# Shaping a minibinder for a lipocalin-like protein

The target is a lipocalin-like domain-containing protein from Flavobacteriaceae.

Target sequence: MKVFRILLVLSFVFVSCQKEKHEIDIKHLDGYWEIVQAQNPYGKNVIYSVNTQVDYFELADSIGFRKKLKPDLSGNYKTSKALEQFKLIKENDSVKLHYQTPYDSWKETIISLTDSLMLIKNEKDFLYTYKRFEAININE

Starting minibinder sequence: MLTRKERIFRALRSLQEQFINKAADGSELRLSDLEERVYRVLQRRVGSGNPADLAQYLAINSTPELAEEIAEELDQ

Predicted starting complex, target first:
């Protein structure tokens, strides 16, 4: 009994160390995000100070949109009237957003997504870091 | 064939990337004629020539609405 329990603990530890899975739970995409950093393709970054931007994402099945909010002079957030509509496409271990707007189409890859953090890479390997924004500060 | 508003919107994305590069590692700007005109409008709106400030402005404001405003401004 004791030897069996020790073997189970060791087996659990080995399984945990065997590999890291980068599962993207797309349910986390919904809601408000603020951009905090951009990194160029060579690993150099720009950290955004005093962030006044909030992006709103909504996803229904595989169709979604992003819209931008910015504070006005009163500190209230105004929404953009234009929606950036996308299709979410799962390819192998990759999750992509295929944006289609009246002005342009482009693709972004979700690199990491949790309930508090989102990393998105564009087609030129620029990496953008977003943090969850508390919706309580949004006037609608 | 791209409309003027479509070209301006794509120029905003290109400028955002170039401002990030310049702010991050000092890369030189390589601007088309349209991008240079758009860049001058952005400098005026931001009140700064600092690439980091311009990159943050575009992260916030690179929308179809901004492209329309710039198109109108460039038409005189």
């Amino acid at each position: 009994m004791k030897v069996f329990r020790i073997l189970l603990v060791l087996s659990f530890v080995f399984v945990s160390c065997q590999k890291e899975k980068h599962e993207i739970d797309i349910k986390h995409l919904d809601g408000y995000w603020e951009i905090v950093q951009a990194q160029n393709p060579y690993g150099k970054n720009v950290i955004y100070s005093v962030n006044t931007q909030v992006d709103y994402f909504e996803l229904a099945d595989s169709i979604g949109f992003r819209k931008k909010l910015k504070p006005d002079l009163s500190g209230n957030y105004k929404t953009s009237k234009a929606l950036e509509q996308f299709k979410l496409i799962k390819e192998n271990d990759s999750v992509k957003l295929h944006y289609q707007t009246p002005y342009d189409s482009w693709k972004e890859t979700i690199i990491s997504l949790t309930d508090s953090l989102m990393l998105i890479k564009n087609e030129k390997d620029f990496l953008y870091t977003y943090k969850r924004f508390e919706a309580i500060n949004i006037n609608e | 064939m791209l409309t003027r508003k479509e070209r301006i919107f794509r120029a905003l994305r290109s400028l955002q990337e170039q401002f990030i590069n310049k702010a991050a590692d000092g890369s030189e700007l390589r601007l088309s004629d349209l991008e240079e005109r758009v860049y001058r409008v952005l400098q005026r709106r931001v009140g700064s020539g600092n690439p980091a400030d311009l990159a943050q402005y575009l992260a916030i404001n690179s929308t179809p609405e901004l492209a329309e405003e710039i198109a109108e401004e460039l038409d005189q």

All structures and outcomes here are computed rather than measured, so real binding may differ.

## Helix 1 and the target's Y103

The first candidate carries F9M, and its predicted binding is diminished. In the starting design, F9 on binder helix 1 rests against the target's Y103, D104 and W106. Methionine finds no steady contact there, and the binder's E68 also loses its hydrogen bond to Y103. A flat, rigid ring probably suits this aromatic patch better than a flexible chain does. The starting design remains the parent, the best design so far and the basis for the next candidate.

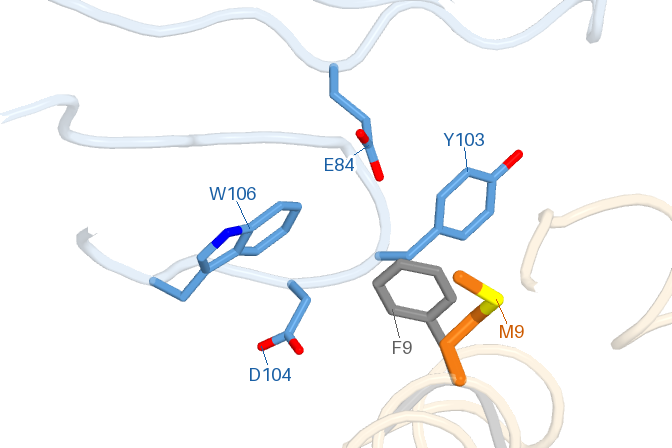
F9M beside the target's E84, Y103, D104 and W106, with the old side chain in gray, the new one in orange and target residues in blue. In every panel, a dashed line is a polar contact in that particular model; only those that persist from model to model count as bonds in the text.

For E6W, also on helix 1, the model expects binding to fall. The glutamate lies against the target's Y103, while tryptophan touches both Y103 and D104 and hydrogen-bonds to the Y103 backbone. Elsewhere, the binder's Q56 loses its hydrogen bond to the backbone of target S49, and binder E68 loses its bond to Y103. The bulky ring may gain its local contacts by unsettling the wider fit.

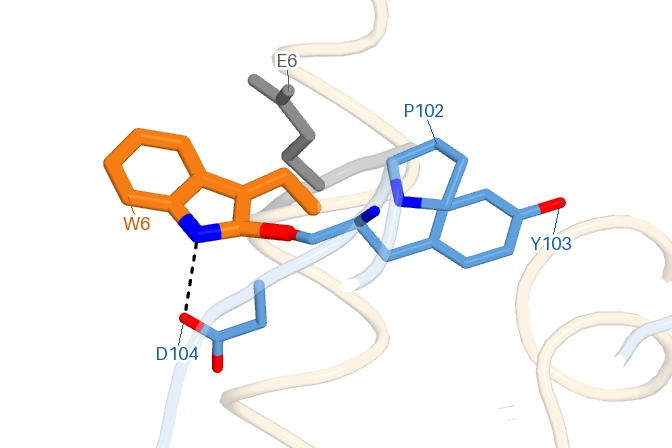
E6W with the target's P102, Y103 and D104.

## Helix 3 and the loop that follows

The Q56N candidate is predicted to bind less tightly than the parent. On helix 3, Q56 leans on the target's Y48 and hydrogen-bonds to the backbone of S49. Asparagine offers the same amide on a shorter arm, and it still touches Y48 and bonds to S49, though no longer to its backbone. The backbone of binder I60 also loses a hydrogen bond to target Q53, which suggests that side-chain length helps set how this helix sits.

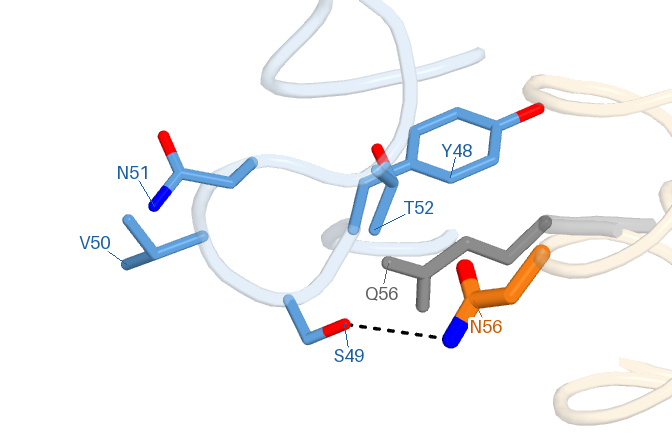
Q56N with the target's Y48, S49, V50, N51 and T52.

With N61T, the computed affinity improves. In the loop after helix 3, N61 hydrogen-bonds to the target's K70. Threonine gives up that bond and only grazes target Q53 and K68, while binder T63 loses its contact with K68. These contacts do not explain the gain, although a branched side chain might favor a useful loop shape. N61T is carried forward into the new parent.

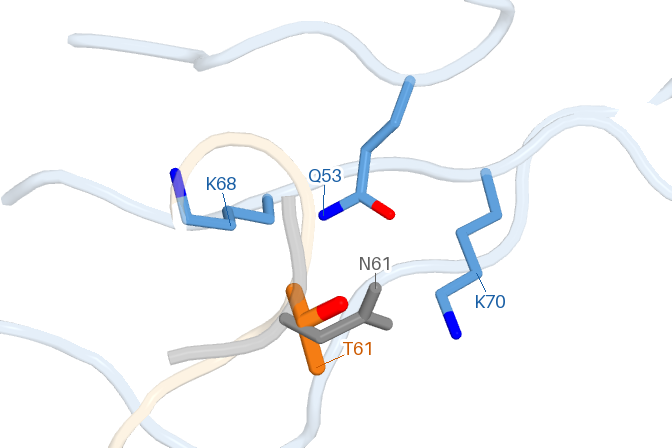
N61T with the target's Q53, K68 and K70.

Next comes Q56R, which greatly diminishes modelled binding. In the current parent, Q56 touches the target's Y48 and S49 and bonds to the S49 backbone. Arginine keeps only the Y48 contact. Its longer, positively charged side chain seems unable to put a hydrogen-bonding group where glutamine does.

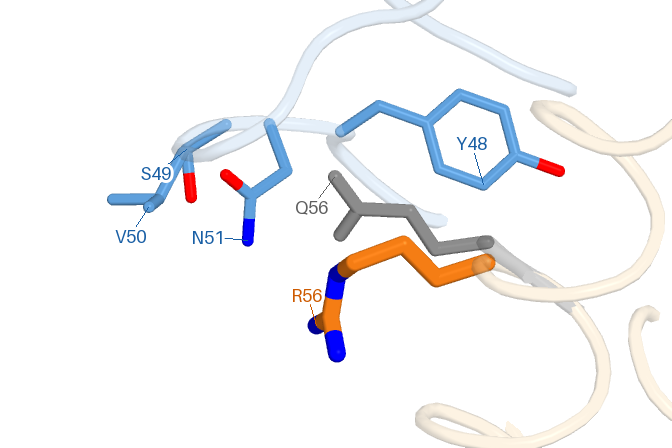
Q56R with the target's Y48, S49, V50 and N51.

## Around the target's D104 and K70

The R10G candidate shows sharply reduced binding in the prediction. R10, on helix 1, lies against the target's D104 and forms a salt bridge with it, a pairing of opposite charges. Glycine has no side chain to do either job, and it tends to loosen helices. Binder E17 gains contact with target K124, and the hydrogen bond from binder Q56 moves from the backbone of target S49 to that of V50, but neither shift appears to compensate.

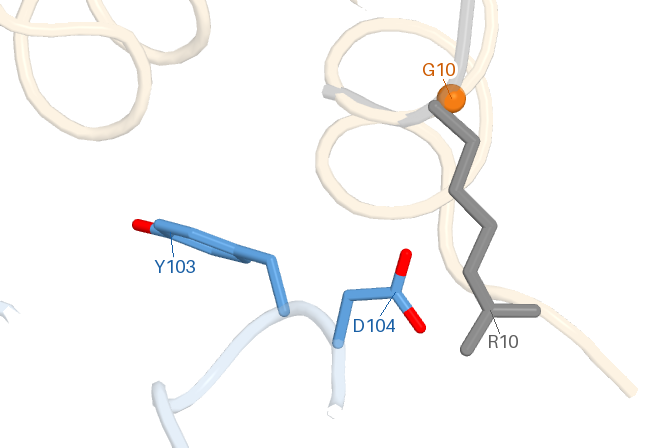
R10G with the target's Y103 and D104.

For T61E, the model expects a drop in binding. Where the loop's threonine only skims the target's Q53 and K68, glutamate reaches K70 and forms a salt bridge, and binder T63 regains its contact with K68. The added contacts do not account for the result. Both asparagine and glutamate engage K70 and both fare worse than threonine, so this position may matter more for loop shape than for direct bonds. The parent keeps T61.

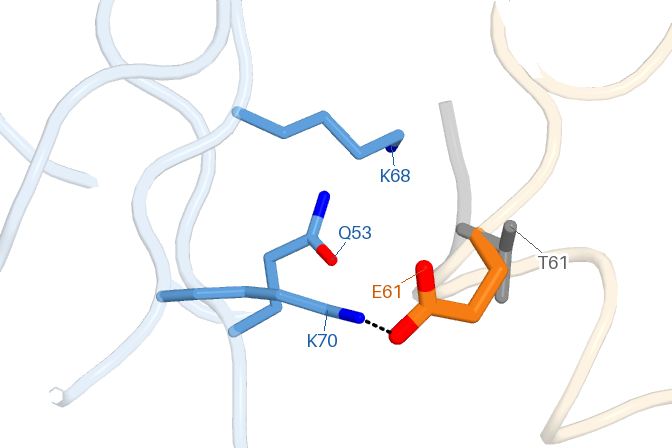
T61E with the target's Q53, K68 and K70.

## The middle of helix 1

The Q16V candidate is expected to hold the target less tightly than the parent. Q16 makes only glancing contact with the target's Y128, and valine has no steady partner. More changes appear on helix 3, where binder Q56 loses its bond to the backbone of target S49, and binder A59 loses both its contact with target I35 and its backbone hydrogen bond to K68. Valine is a relatively poor helix former, so it may alter how the binder's helices sit together.

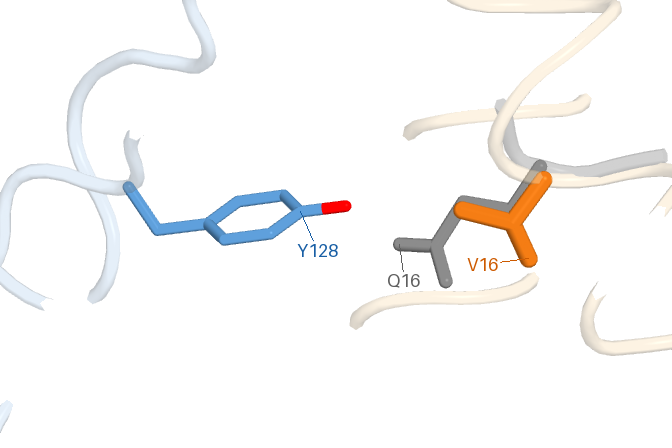
Q16V with the target's Y128.

With R13L, predicted affinity declines steeply. R13 forms a salt bridge with the target's D104 and lies against W106, a good setting for a long, positive side chain. The model cannot place the leucine candidate on the target with confidence, so its contacts are unknown. Losing the charge next to D104 is a plausible cause.

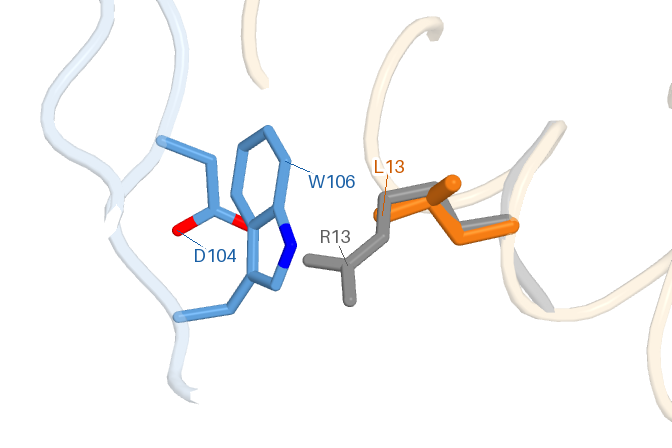
R13L laid onto the parent's pose, with the target's D104 and W106.

Here the replacement is R10P, and modelled binding is diminished by it. The salt bridge to target D104 disappears, and proline only brushes Y103 and D104. Binder E68 no longer rests against Y103, while binder T63 gains contact with target K68. As with glycine, the missing charge is a likely cost. The contacts leave it unclear why proline, usually disruptive in a helix, does less harm.

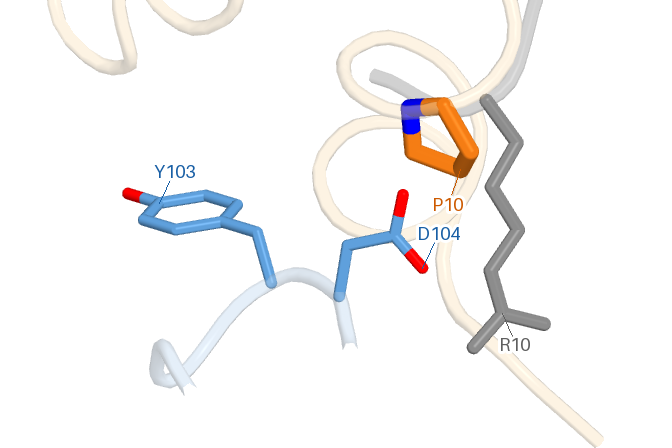
R10P with the target's Y103 and D104.

## Polar contacts on helices 3 and 1

The Q56M candidate has much weaker predicted binding. Methionine is close to glutamine in size and still lies against the target's Y48, but it has no amide, and both the contact with S49 and the backbone hydrogen bond are lost. Arginine shows the same pattern, whereas asparagine keeps a bond to S49 and suffers less. Together they suggest that touching Y48 is not enough without a polar link to S49.

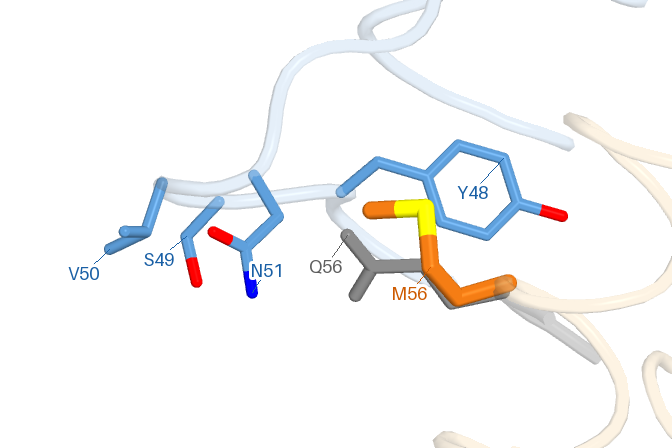
Q56M with the target's Y48, S49, V50 and N51.

For E17R, the model expects binding to fall a long way. On helix 1, E17 hydrogen-bonds to the target's N122, forms a salt bridge with K124 and rests on F126. The arginine candidate has no reliable modelled position on the target. Reversing the charge would put a positive group beside K124, probably turning an attraction into a repulsion.

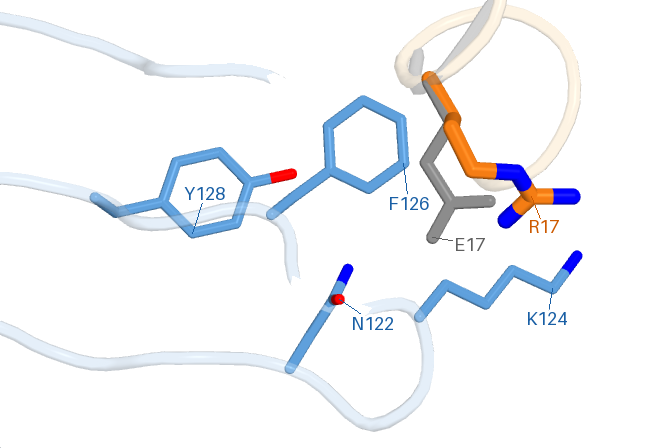
E17R laid onto the parent's pose, with the target's N122, K124, F126 and Y128.

The R10F candidate is predicted to bind far less tightly than the parent. Phenylalanine is large, but it cannot reproduce arginine's salt bridge to the target's D104, and the model is unsure how this candidate docks. Even with the target's Y103 nearby, an aromatic ring appears to be no substitute for the charge.

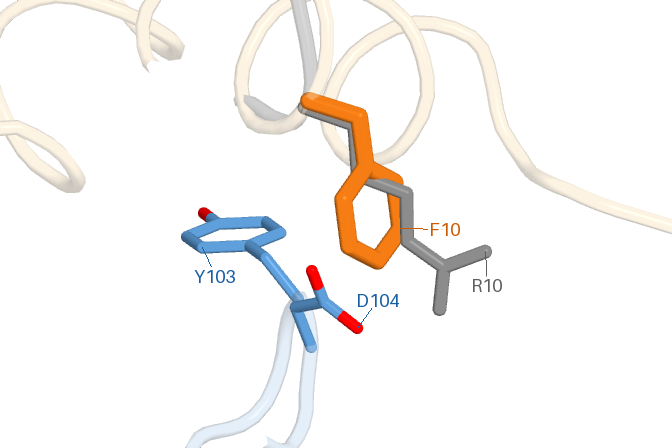
R10F laid onto the parent's pose, with the target's Y103 and D104.

## Helix 4 and the loop after helix 1

With E65D, the computed affinity improves. On helix 4, E65 touches the target's S80 and hydrogen-bonds to the backbone of K81. Aspartate sits against both S80 and K81 and bonds to the backbones of K81 and A82. The charge is unchanged, so the likely benefit is geometric: a shorter side chain seems to hold the carboxylate where this target loop's backbone NH groups can reach it. E65D joins N61T in the parent.

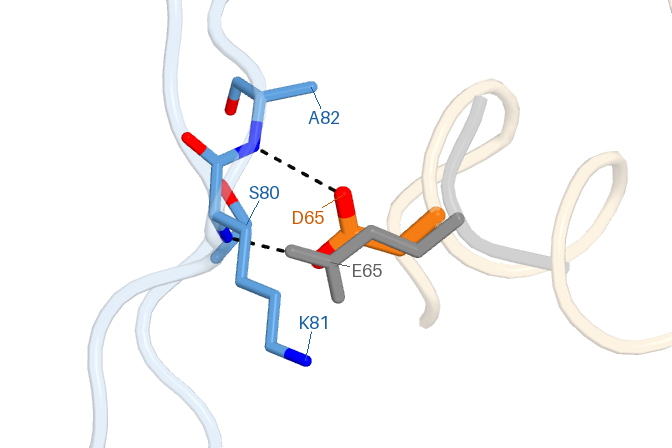
E65D with the target's S80, K81 and A82.

Next is R30K, which leaves predicted binding about the same. Position 30 lies in a binder loop, and neither arginine nor lysine makes steady contact with the target. A swap that preserves charge at such a site has little obvious reason to matter. The parent keeps R30.

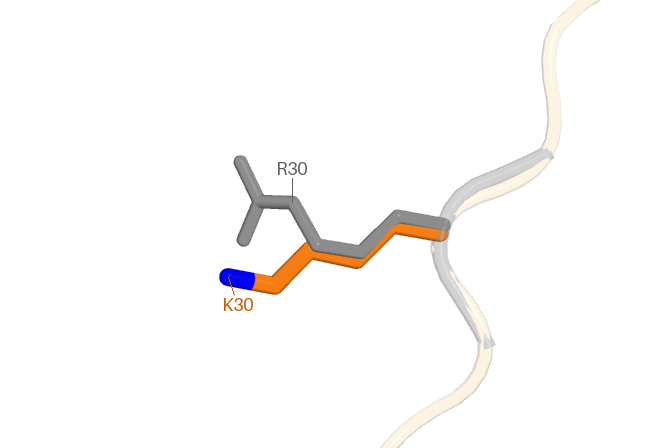
R30K, with no target residue close enough to be drawn.

## Helix 1 along the target's strands

The R10L candidate shows greatly diminished binding in the model. Leucine removes the salt bridge to the target's D104, and no trustworthy arrangement of the complex emerges. Because leucine is comfortable in helices, helix disruption alone is unlikely to explain the losses at this position. What glycine, proline, phenylalanine and leucine all lack is arginine's positively charged tip.

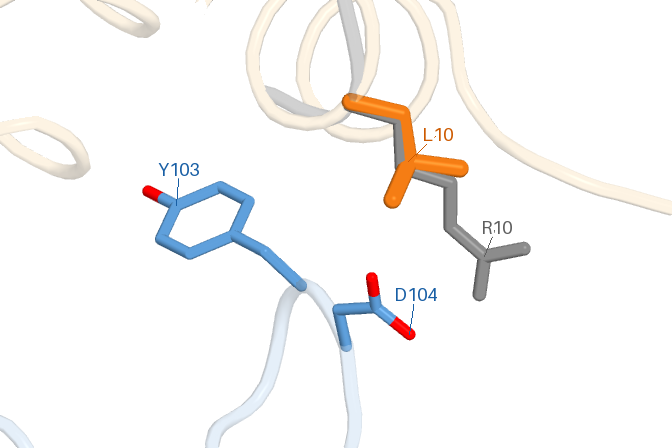
R10L laid onto the parent's pose, with the target's Y103 and D104.

For N21S, the model expects binding to hold roughly level. Farther along helix 1, N21 hydrogen-bonds to the target's N40 and lies against F126, while the smaller serine only just reaches either. Those contacts seem dispensable, perhaps because binder D25 also bonds to N40, and binder E17 and I20 also cover F126. The replacement is not carried forward.

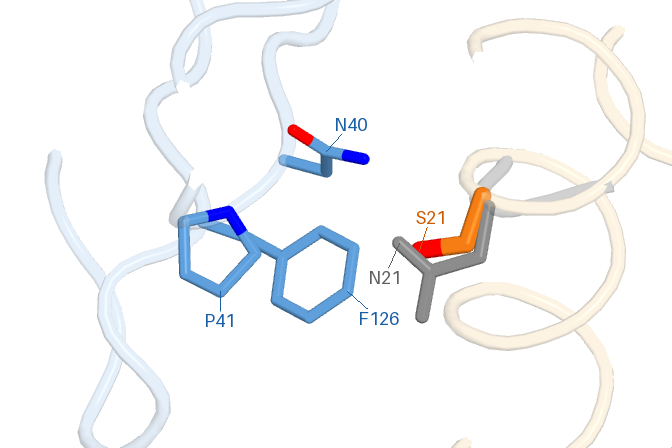
N21S with the target's N40, P41 and F126.

## The whole interface

The best design overall is N61T+E65D. It is predicted to bind far better than the starting design, and its interface is modelled with confidence.

Final sequence: MLTRKERIFRALRSLQEQFINKAADGSELRLSDLEERVYRVLQRRVGSGNPADLAQYLAITSTPDLAEEIAEELDQ

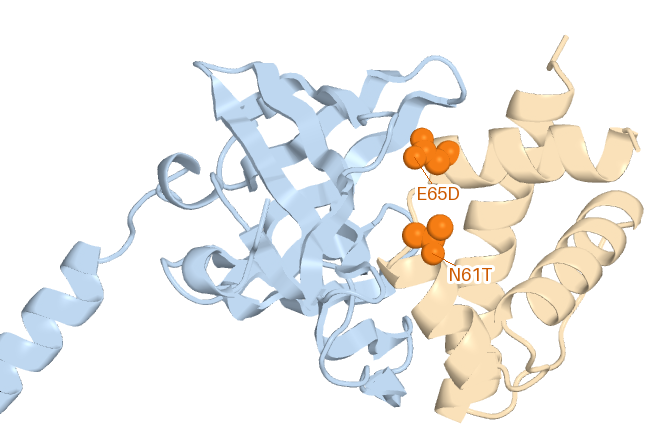
The final complex, with the target in pale blue, the binder in pale orange and the side chains of N61T+E65D as orange spheres.

On helix 1, the predictions favor charges that complement the target: arginines at binder positions 10 and 13 for the target's D104, and glutamate at 17 for its K124 and N122. They also favor an aromatic F9 against target Y103 and W106. Binder I20 adds hydrophobic contact with target A38, F126 and Y128, though no candidate tests it.

On helices 3 and 4, reach appears to matter as much as chemistry. The preferred residues are glutamine at 56, which bonds to the backbone of target S49, and aspartate at 65, which bonds to the backbones of target K81 and A82. In the loop between them, threonine at 61 is favored despite making little contact.

The predictions argue against removing or reversing the charges at binder positions 10, 13 and 17, giving up the amide at 56, or introducing tryptophan at 6 or valine at 16. Serine at 21 and lysine at 30 are tolerated. Extra local contacts, such as a salt bridge to the target's K70, are not enough on their own to improve predicted binding.